# Shaping a minibinder for a streptococcal oxidoreductase

The target is an NAD-dependent oxidoreductase from *Streptococcus thermophilus*, possibly a single domain of it.

Target sequence: MKLALLGTGMIVTEVLPVLTTIEDIELKAIMSTPQSLDKAETLAKQYGLTQATSDYEAILSNPDVDTIYVGTPNHTHYDYAKQALLAGKHVICERPFTLHLEEFEELIKLA

Starting binder: MKHLVTIDLSPSDYPDSVSTVYRRPIEEIDEPEVILEYRDEDGEPYAEEVYFSKDEVLKLLEEKGNPAIIETEDGDRFAAFILELEN

Predicted complex (target, then binder):
Amino acid sequence: MKLALLGTGMIVTEVLPVLTTIEDIELKAIMSTPQSLDKAETLAKQYGLTQATSDYEAILSNPDVDTIYVGTPNHTHYDYAKQALLAGKHVICERPFTLHLEEFEELIKLA
Amino acid sequence: MKHLVTIDLSPSDYPDSVSTVYRRPIEEIDEPEVILEYRDEDGEPYAEEVYFSKDEVLKLLEEKGNPAIIETEDGDRFAAFILELEN
Repeated sequence: MKLALLGTGMIVTEVLPVLTTIEDIELKAIMSTPQSLDKAETLAKQYGLTQATSDYEAILSNPDVDTIYVGTPNHTHYDYAKQALLAGKHVICERPFTLHLEEFEELIKLA
Repeated sequence: MKHLVTIDLSPSDYPDSVSTVYRRPIEEIDEPEVILEYRDEDGEPYAEEVYFSKDEVLKLLEEKGNPAIIETEDGDRFAAFILELEN
């Protein structure tokens, strides 16, 4: 799978070294807020990702990315997952998936 | 403390599937689980939970190192690994 990671927090930074050892995974991109873009660029250089950006649309429109890892704060999970599903991407999301049951049911219906 | 993490490596045959990352402190686990979601061609939601034996996963990690690959009877693949996290 051709993976883009959303977030630059502790969970993402701890998972990245392990993901590099899994042959099923091609690491392609990492996204951050504009304020953390320097950290995203550092991680991309460190782990050989071809893209570091603060523009989610750039990732969603990238045909070389098929899967989105949502590793951002919990309240952001619904919106990031929704946009990924609308763009025809697979989603791997840190728990909790959504804060409310209605959001979960909506996302299931979108895919 | 040490957390067991599992990640689904086998997205569904349908586009735009969802799975969740399993991540829990090892001492709190009775049984690890991953929620898989599938969508059929008619757009009806289809969800599935996948369960792993904690003892079997930990044994694989001890024998094969970090990470271990779990393959189910259906041919799905999961990565299991241990992370040292502050909480």

Every structure and binding effect here is computed rather than measured.

## E to L at position 37

The starting binder is our first template, the design to beat. What if its E37, a strand residue lying against target I108, becomes leucine?

Prediction: The variant comes out far ahead and becomes the template. L37 meets target F97, L99, L101 and F104, a hydrophobic patch that probably welcomes leucine more than a charged carboxylate.

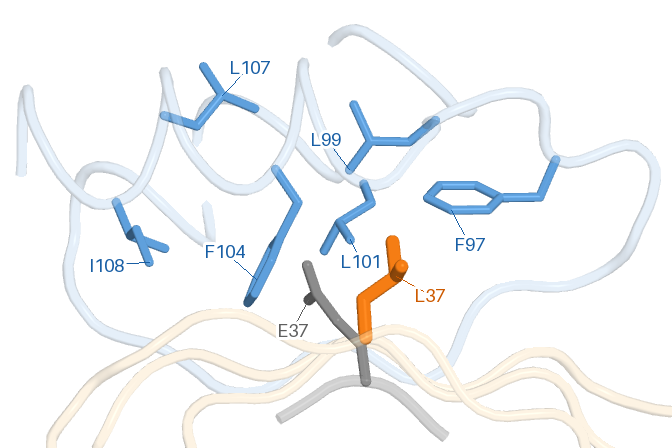
E to L at position 37 near target F97, L99, L101 and F104, with the old side chain gray, the new orange and target residues blue. Dashes in these pictures mark polar contacts in a single prediction; the discussion ignores those that don't recur across predictions.

## I to M at position 7, T to I at position 20

Binder I7 grazes target L19 and I25, while T20 touches target F97 and hydrogen-bonds to R95. How do methionine and isoleucine fare?

Prediction: Together they stabilize the modelled complex, and both are carried forward. M7 rests on target L19 and I92; I20 keeps F97 but gives up the hydrogen bond. Better nonpolar contact may explain the gain, though neither change can claim it alone.

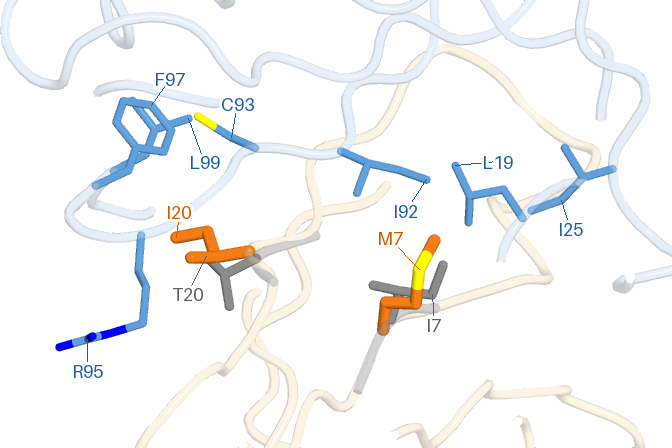
I to M at position 7 and T to I at position 20, with target L19, I92, R95 and F97.

## L to I at position 37, E to L at position 84

Binder L37 now touches target L99, L101 and F104, and E84 just brushes target E14. What do isoleucine at 37 and leucine at 84 bring?

Prediction: This pair falls far behind the template. I37 holds target F104 and reaches I108 but loses L99 and L101; L84 remains peripheral. Branching near the backbone may suit the patch poorly, although position 84 could contribute.

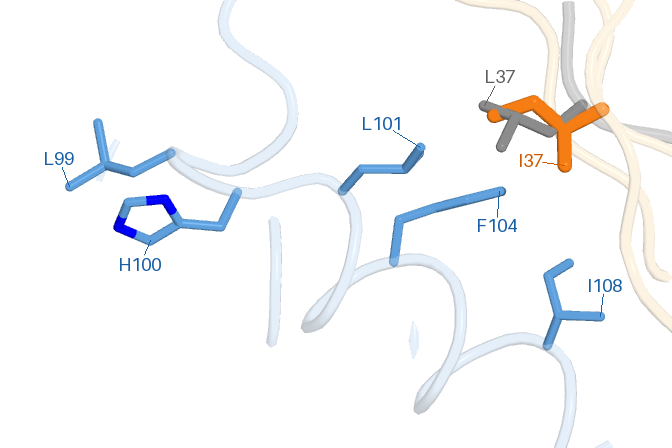
L to I at position 37, with target L99, L101, F104 and I108.

## D to H at position 16

Binder D16 opens the strand that pairs with the target's sheet, touching target G88 and I108. How does histidine compare?

Prediction: The change destabilizes the computed complex. H16 adds target A111 and a hydrogen bond to the backbone of target L85, but binder S17 loses its backbone bond to target H90. The ring may gain contacts at its neighbor's expense.

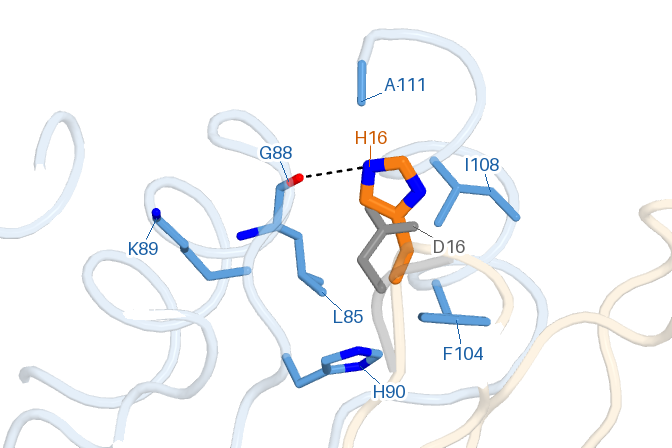
D to H at position 16, with target L85, G88, H90, I108 and A111.

## S to A at position 17, F to M at position 81

Binder S17 hydrogen-bonds to target H90 and V91, and binder F81 leans on target V18. What happens with alanine and methionine, respectively?

Prediction: The variant comes out well behind. A17 keeps the backbone pairing with target V91 but loses the bonds to H90, while M81 touches target V15 and V18. The missing hydroxyl is a plausible cause, as is the missing aromatic ring.

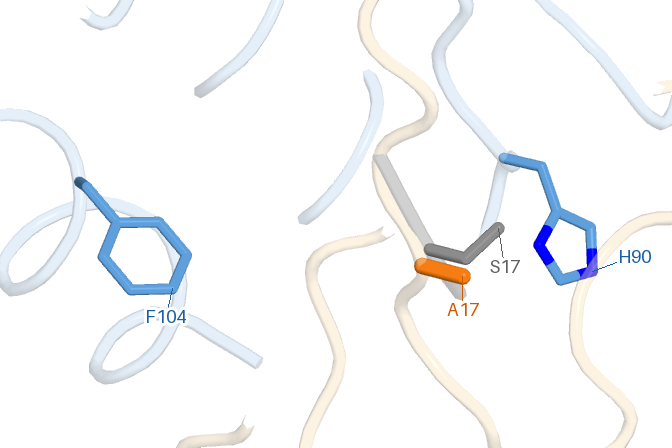
S to A at position 17, with target H90 and F104.

## D to L at position 16, E to Y at position 86

Binder D16 sits by target G88 and I108, and loop residue E86 scarcely reaches target M10. Where do leucine at 16 and tyrosine at 86 leave us?

Prediction: Far behind the template. L16 trades target I108 for L85, K89 and A111, and Y86 stays marginal. Both changes remove a charge and may leave nonpolar surface exposed, but the contacts offer no clear explanation.

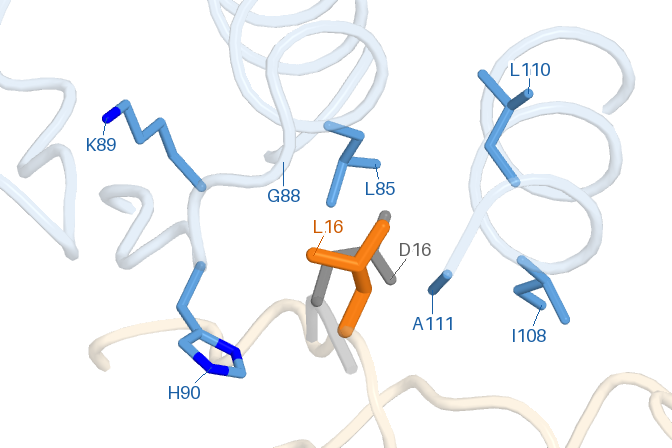
D to L at position 16, with target L85, G88, K89, I108 and A111.

## R to K at position 23

Binder R23 touches target I11 and forms a salt bridge with E94. What difference does lysine make?

Prediction: Lysine destabilizes the modelled complex. It keeps both partners, salt bridge included, so charge alone seems insufficient. Arginine's longer reach and broad guanidinium group may fit better.

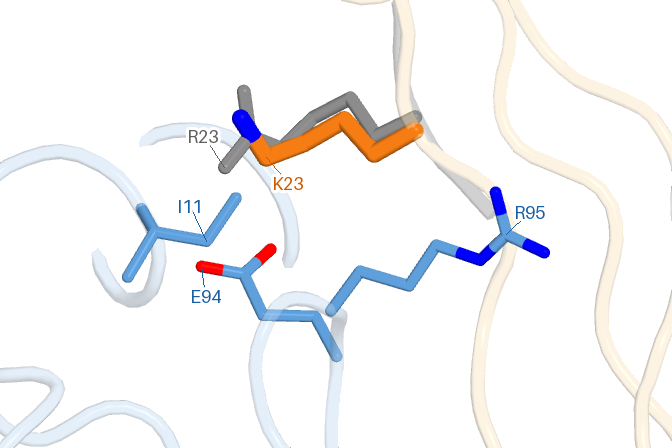
R to K at position 23, with target I11, E94 and R95.

## F to W at position 81

Binder F81 rests on V18 in a target helix. How does a larger ring do?

Prediction: Tryptophan is expected to destabilize the complex greatly. It touches target V15 as well as V18, but binder R23 loses target I11. Its bulk may shift the binder against this helix.

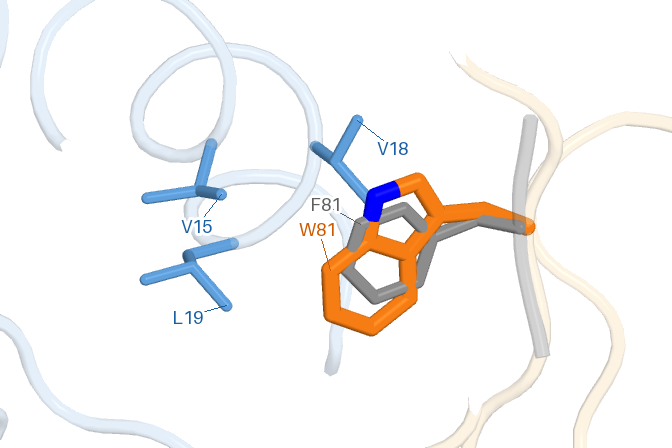
F to W at position 81, with target V15, V18 and L19.

## S to V at position 19, L to F at position 37

Binder S19 pairs through its backbone with target V91 and C93, and L37 covers target L99, L101 and F104. What of valine at 19 with phenylalanine at 37?

Prediction: The template stays ahead. V19 adds target I92 and F37 adds H100, with the old partners retained. These contacts do not explain the setback.

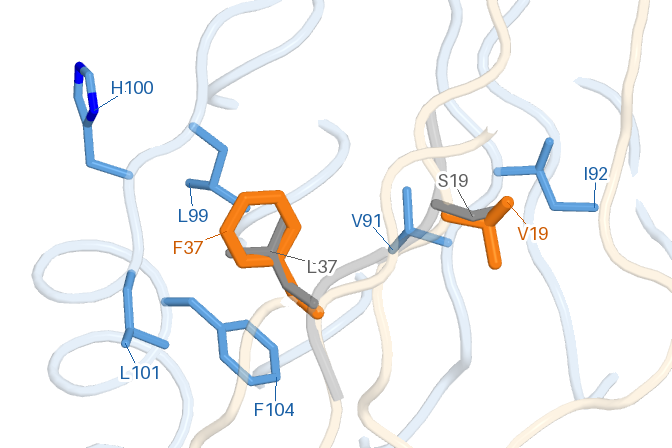
S to V at position 19 and L to F at position 37, with target I92, H100 and F104.

## D to P at position 16, S to K at position 19

Binder D16 touches target G88 and I108; S19 pairs with target V91 and C93. How does their strand respond to proline and lysine?

Prediction: The variant comes out behind. P16 adds target L85 and K19 adds I92, but binder M7 loses I92 and P11 loses H90. Lysine may crowd out the methionine, or proline may constrain the preceding loop.

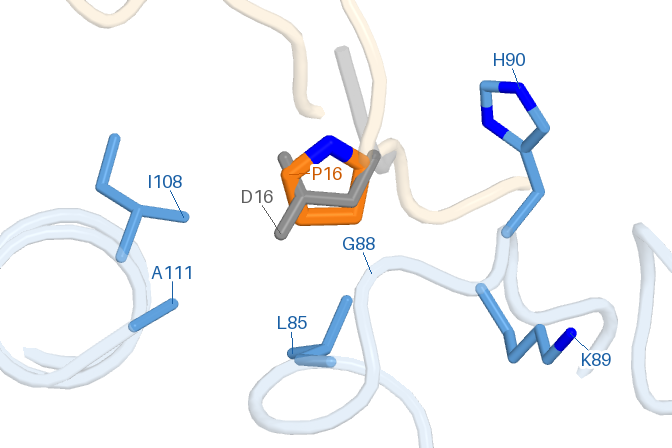
D to P at position 16, with target L85, G88, H90 and I108.

## V to L at position 18, P to D at position 45

Binder V18 sits among target L85, V91, L99 and F104, while P45 touches target F104 and E105. What follows from leucine at 18 and aspartate at 45?

Prediction: The pair comes out ahead and forms the new template. L18 exchanges target L99 for F97, and binder P11 gains a backbone hydrogen bond to target H90. D45 lies near the like-charged target E105, so fuller packing by leucine seems the likelier benefit, though it is not tested alone.

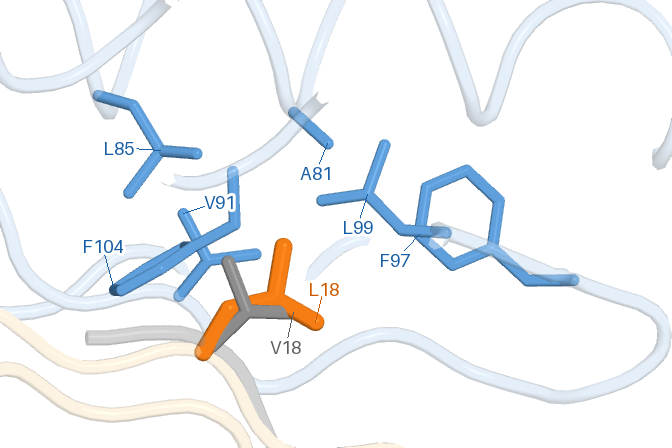
V to L at position 18, with target L85, V91, F97, L99 and F104.

## L to W at position 18, R to Q at position 39

Binder L18 contacts target L85, V91, F97 and F104, and R39 lies on target I108. What about tryptophan and glutamine?

Prediction: They strongly destabilize the computed complex. W18 swaps both target phenylalanines for C93 and L107, Q39 moves to target A111, and two backbone bonds to target H90 disappear. Tryptophan may overfill the pocket, although glutamine may share the blame.

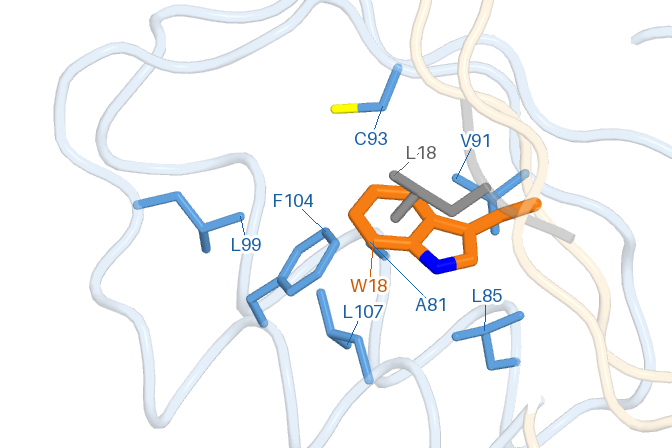
L to W at position 18, with target L85, V91, C93, F104 and L107.

## D to Q at position 8, I to Y at position 20

Binder D8 hardly touches target M1 and I92, whereas I20 sits against target R95 and F97. How do glutamine at 8 and tyrosine at 20 compare?

Prediction: They finish far behind. Q8 remains peripheral. Y20 spreads over target C93 through P96 and F104 but leaves F97, and two backbone bonds to target H90 are lost. The ring may displace the paired strand, though position 8 could also matter.

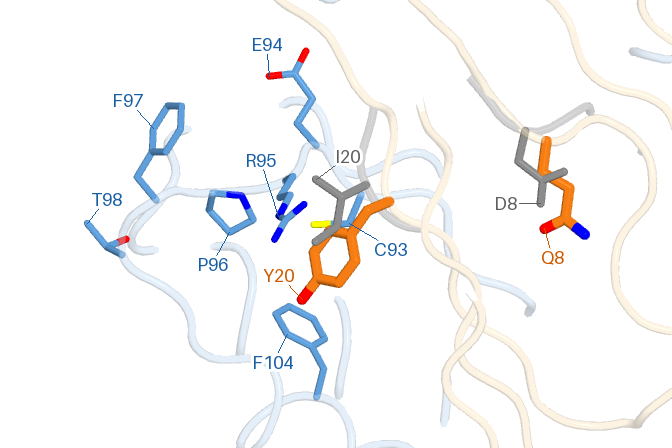
D to Q at position 8 and I to Y at position 20, with target C93, R95, F97 and F104.

## D to L at position 8, I to V at position 20

Take the same binder residues, D8 skimming target M1 and I92, and I20 on target R95 and F97. What if they become leucine and valine?

Prediction: The modelled complex is much less stable. L8 makes little contact, V20 keeps only target R95, and binder L18 also loses target F97. Valine may be too short, but both variants at 20 also remove D8, which could be the shared cause.

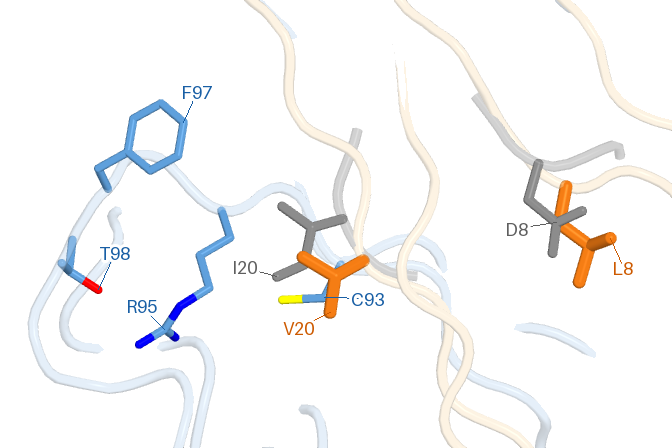
D to L at position 8 and I to V at position 20, with target R95 and F97.

## R to L at position 39

Binder R39 lies against target I108. What does leucine do there?

Prediction: It comes out far behind. L39 still touches I108 and nothing else visibly changes at the interface, so the contacts leave this loss unexplained.

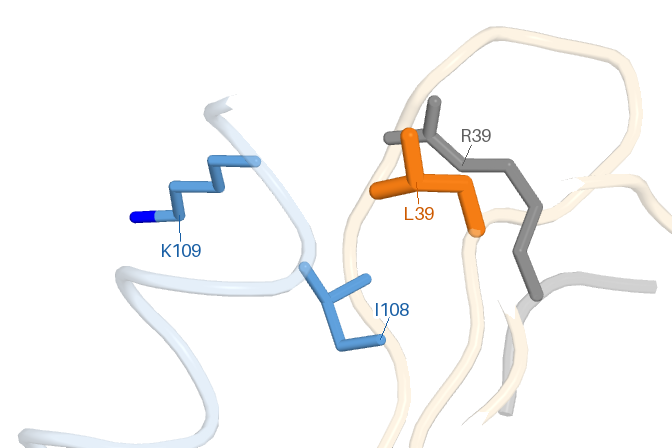
R to L at position 39, with target I108 and K109.

## D to A at position 16, R to M at position 39

Binder D16 and R39 both touch target I108. What is the effect of alanine and methionine?

Prediction: The variant comes out about level, and the template is kept. Both residues retain I108; elsewhere, binder E33 gains a salt bridge with target R95 and L37 loses target L101. Position 39 may need a long, flexible chain more than a charge, unless the two changes offset each other.

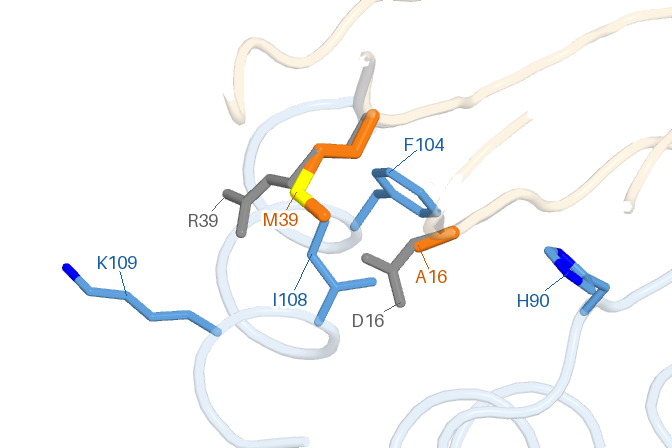
D to A at position 16 and R to M at position 39, with target I108 and K109.

## L to V at position 83, E to R at position 84

Binder L83 lies across target E14 and V15, and E84 only skirts target E14. How do valine at 83 and arginine at 84 fare?

Prediction: The variant lands far behind, and the model cannot place it reliably on the target. Shortening L83 might weaken packing on the helix, but without trustworthy contacts that is only a guess.

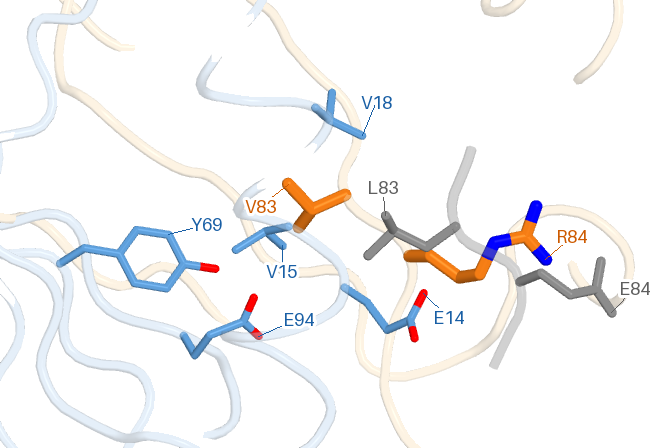
L to V at position 83 and E to R at position 84, laid onto the template's pose, with target E14 and V15.

## L to W at position 85

Binder L85 touches target M10, I11 and E14. What happens with tryptophan?

Prediction: The change sharply destabilizes the modelled complex. Both W85 and binder R23 lose target I11, and more distant contacts slip too. As at position 81, the large ring may push the binder out of place.

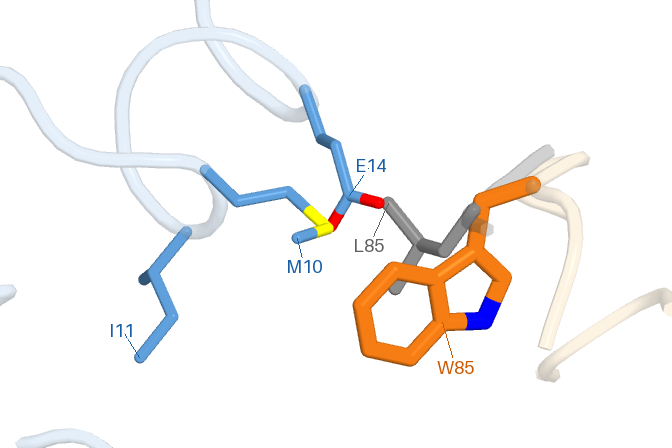
L to W at position 85, with target M10, I11 and E14.

## L to G at position 18, L to F at position 37

Binder L18 nestles among target L85, V91, F97 and F104, with L37 nearby on target L101 and F104. What results from glycine at 18 and phenylalanine at 37?

Prediction: The template remains far ahead. G18 only grazes target V91, F37 shifts to target L85 and I108, and two backbone bonds to target H90 vanish. Glycine probably empties the pocket and loosens the strand beyond what phenylalanine can repair.

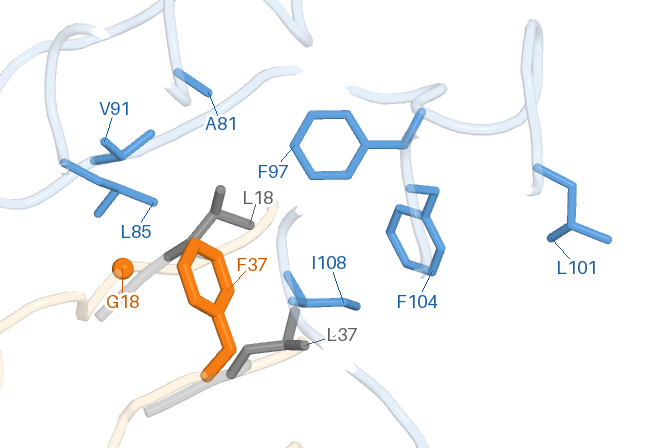
L to G at position 18 and L to F at position 37, with target L85, V91, F104 and I108.

## What this target wants

The best design carries M7, L18, I20, L37 and D45. It comes out far ahead of the starting binder in the prediction, with a confidently modelled interface.

Final binder: MKHLVTMDLSPSDYPDSLSIVYRRPIEEIDEPEVILLYRDEDGEDYAEEVYFSKDEVLKLLEEKGNPAIIETEDGDRFAAFILELEN

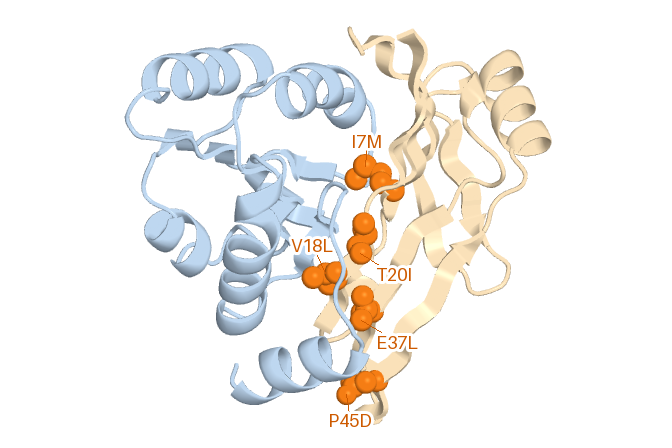
The final complex, with the target pale blue, the binder pale orange and the changed side chains as orange spheres.

The predictions favor a binder strand, residues 17 to 21, paired with target V91 and C93, with S17 bonding to target H90. Beside it they favor medium-sized aliphatic side chains: L18, I20 and L37 around target F97, L101 and F104, and M7 on target L19 and I92. Only L37 shows its benefit as a lone change.

Along the target's M10 to V18 stretch, they favor keeping binder F81, L83 and L85, with R23 bridging to target E94. Near target I108, a small residue at binder position 16 and a long, flexible one at 39 appear acceptable.

The predictions argue against tryptophan at binder positions 81 and 85, leucine at 39, histidine at 16 and lysine at 23. Less certainly, since the changes come in pairs, they discourage much larger or smaller residues at 18 and 20, and isoleucine or phenylalanine at 37. Fit appears to matter more here than extra contacts.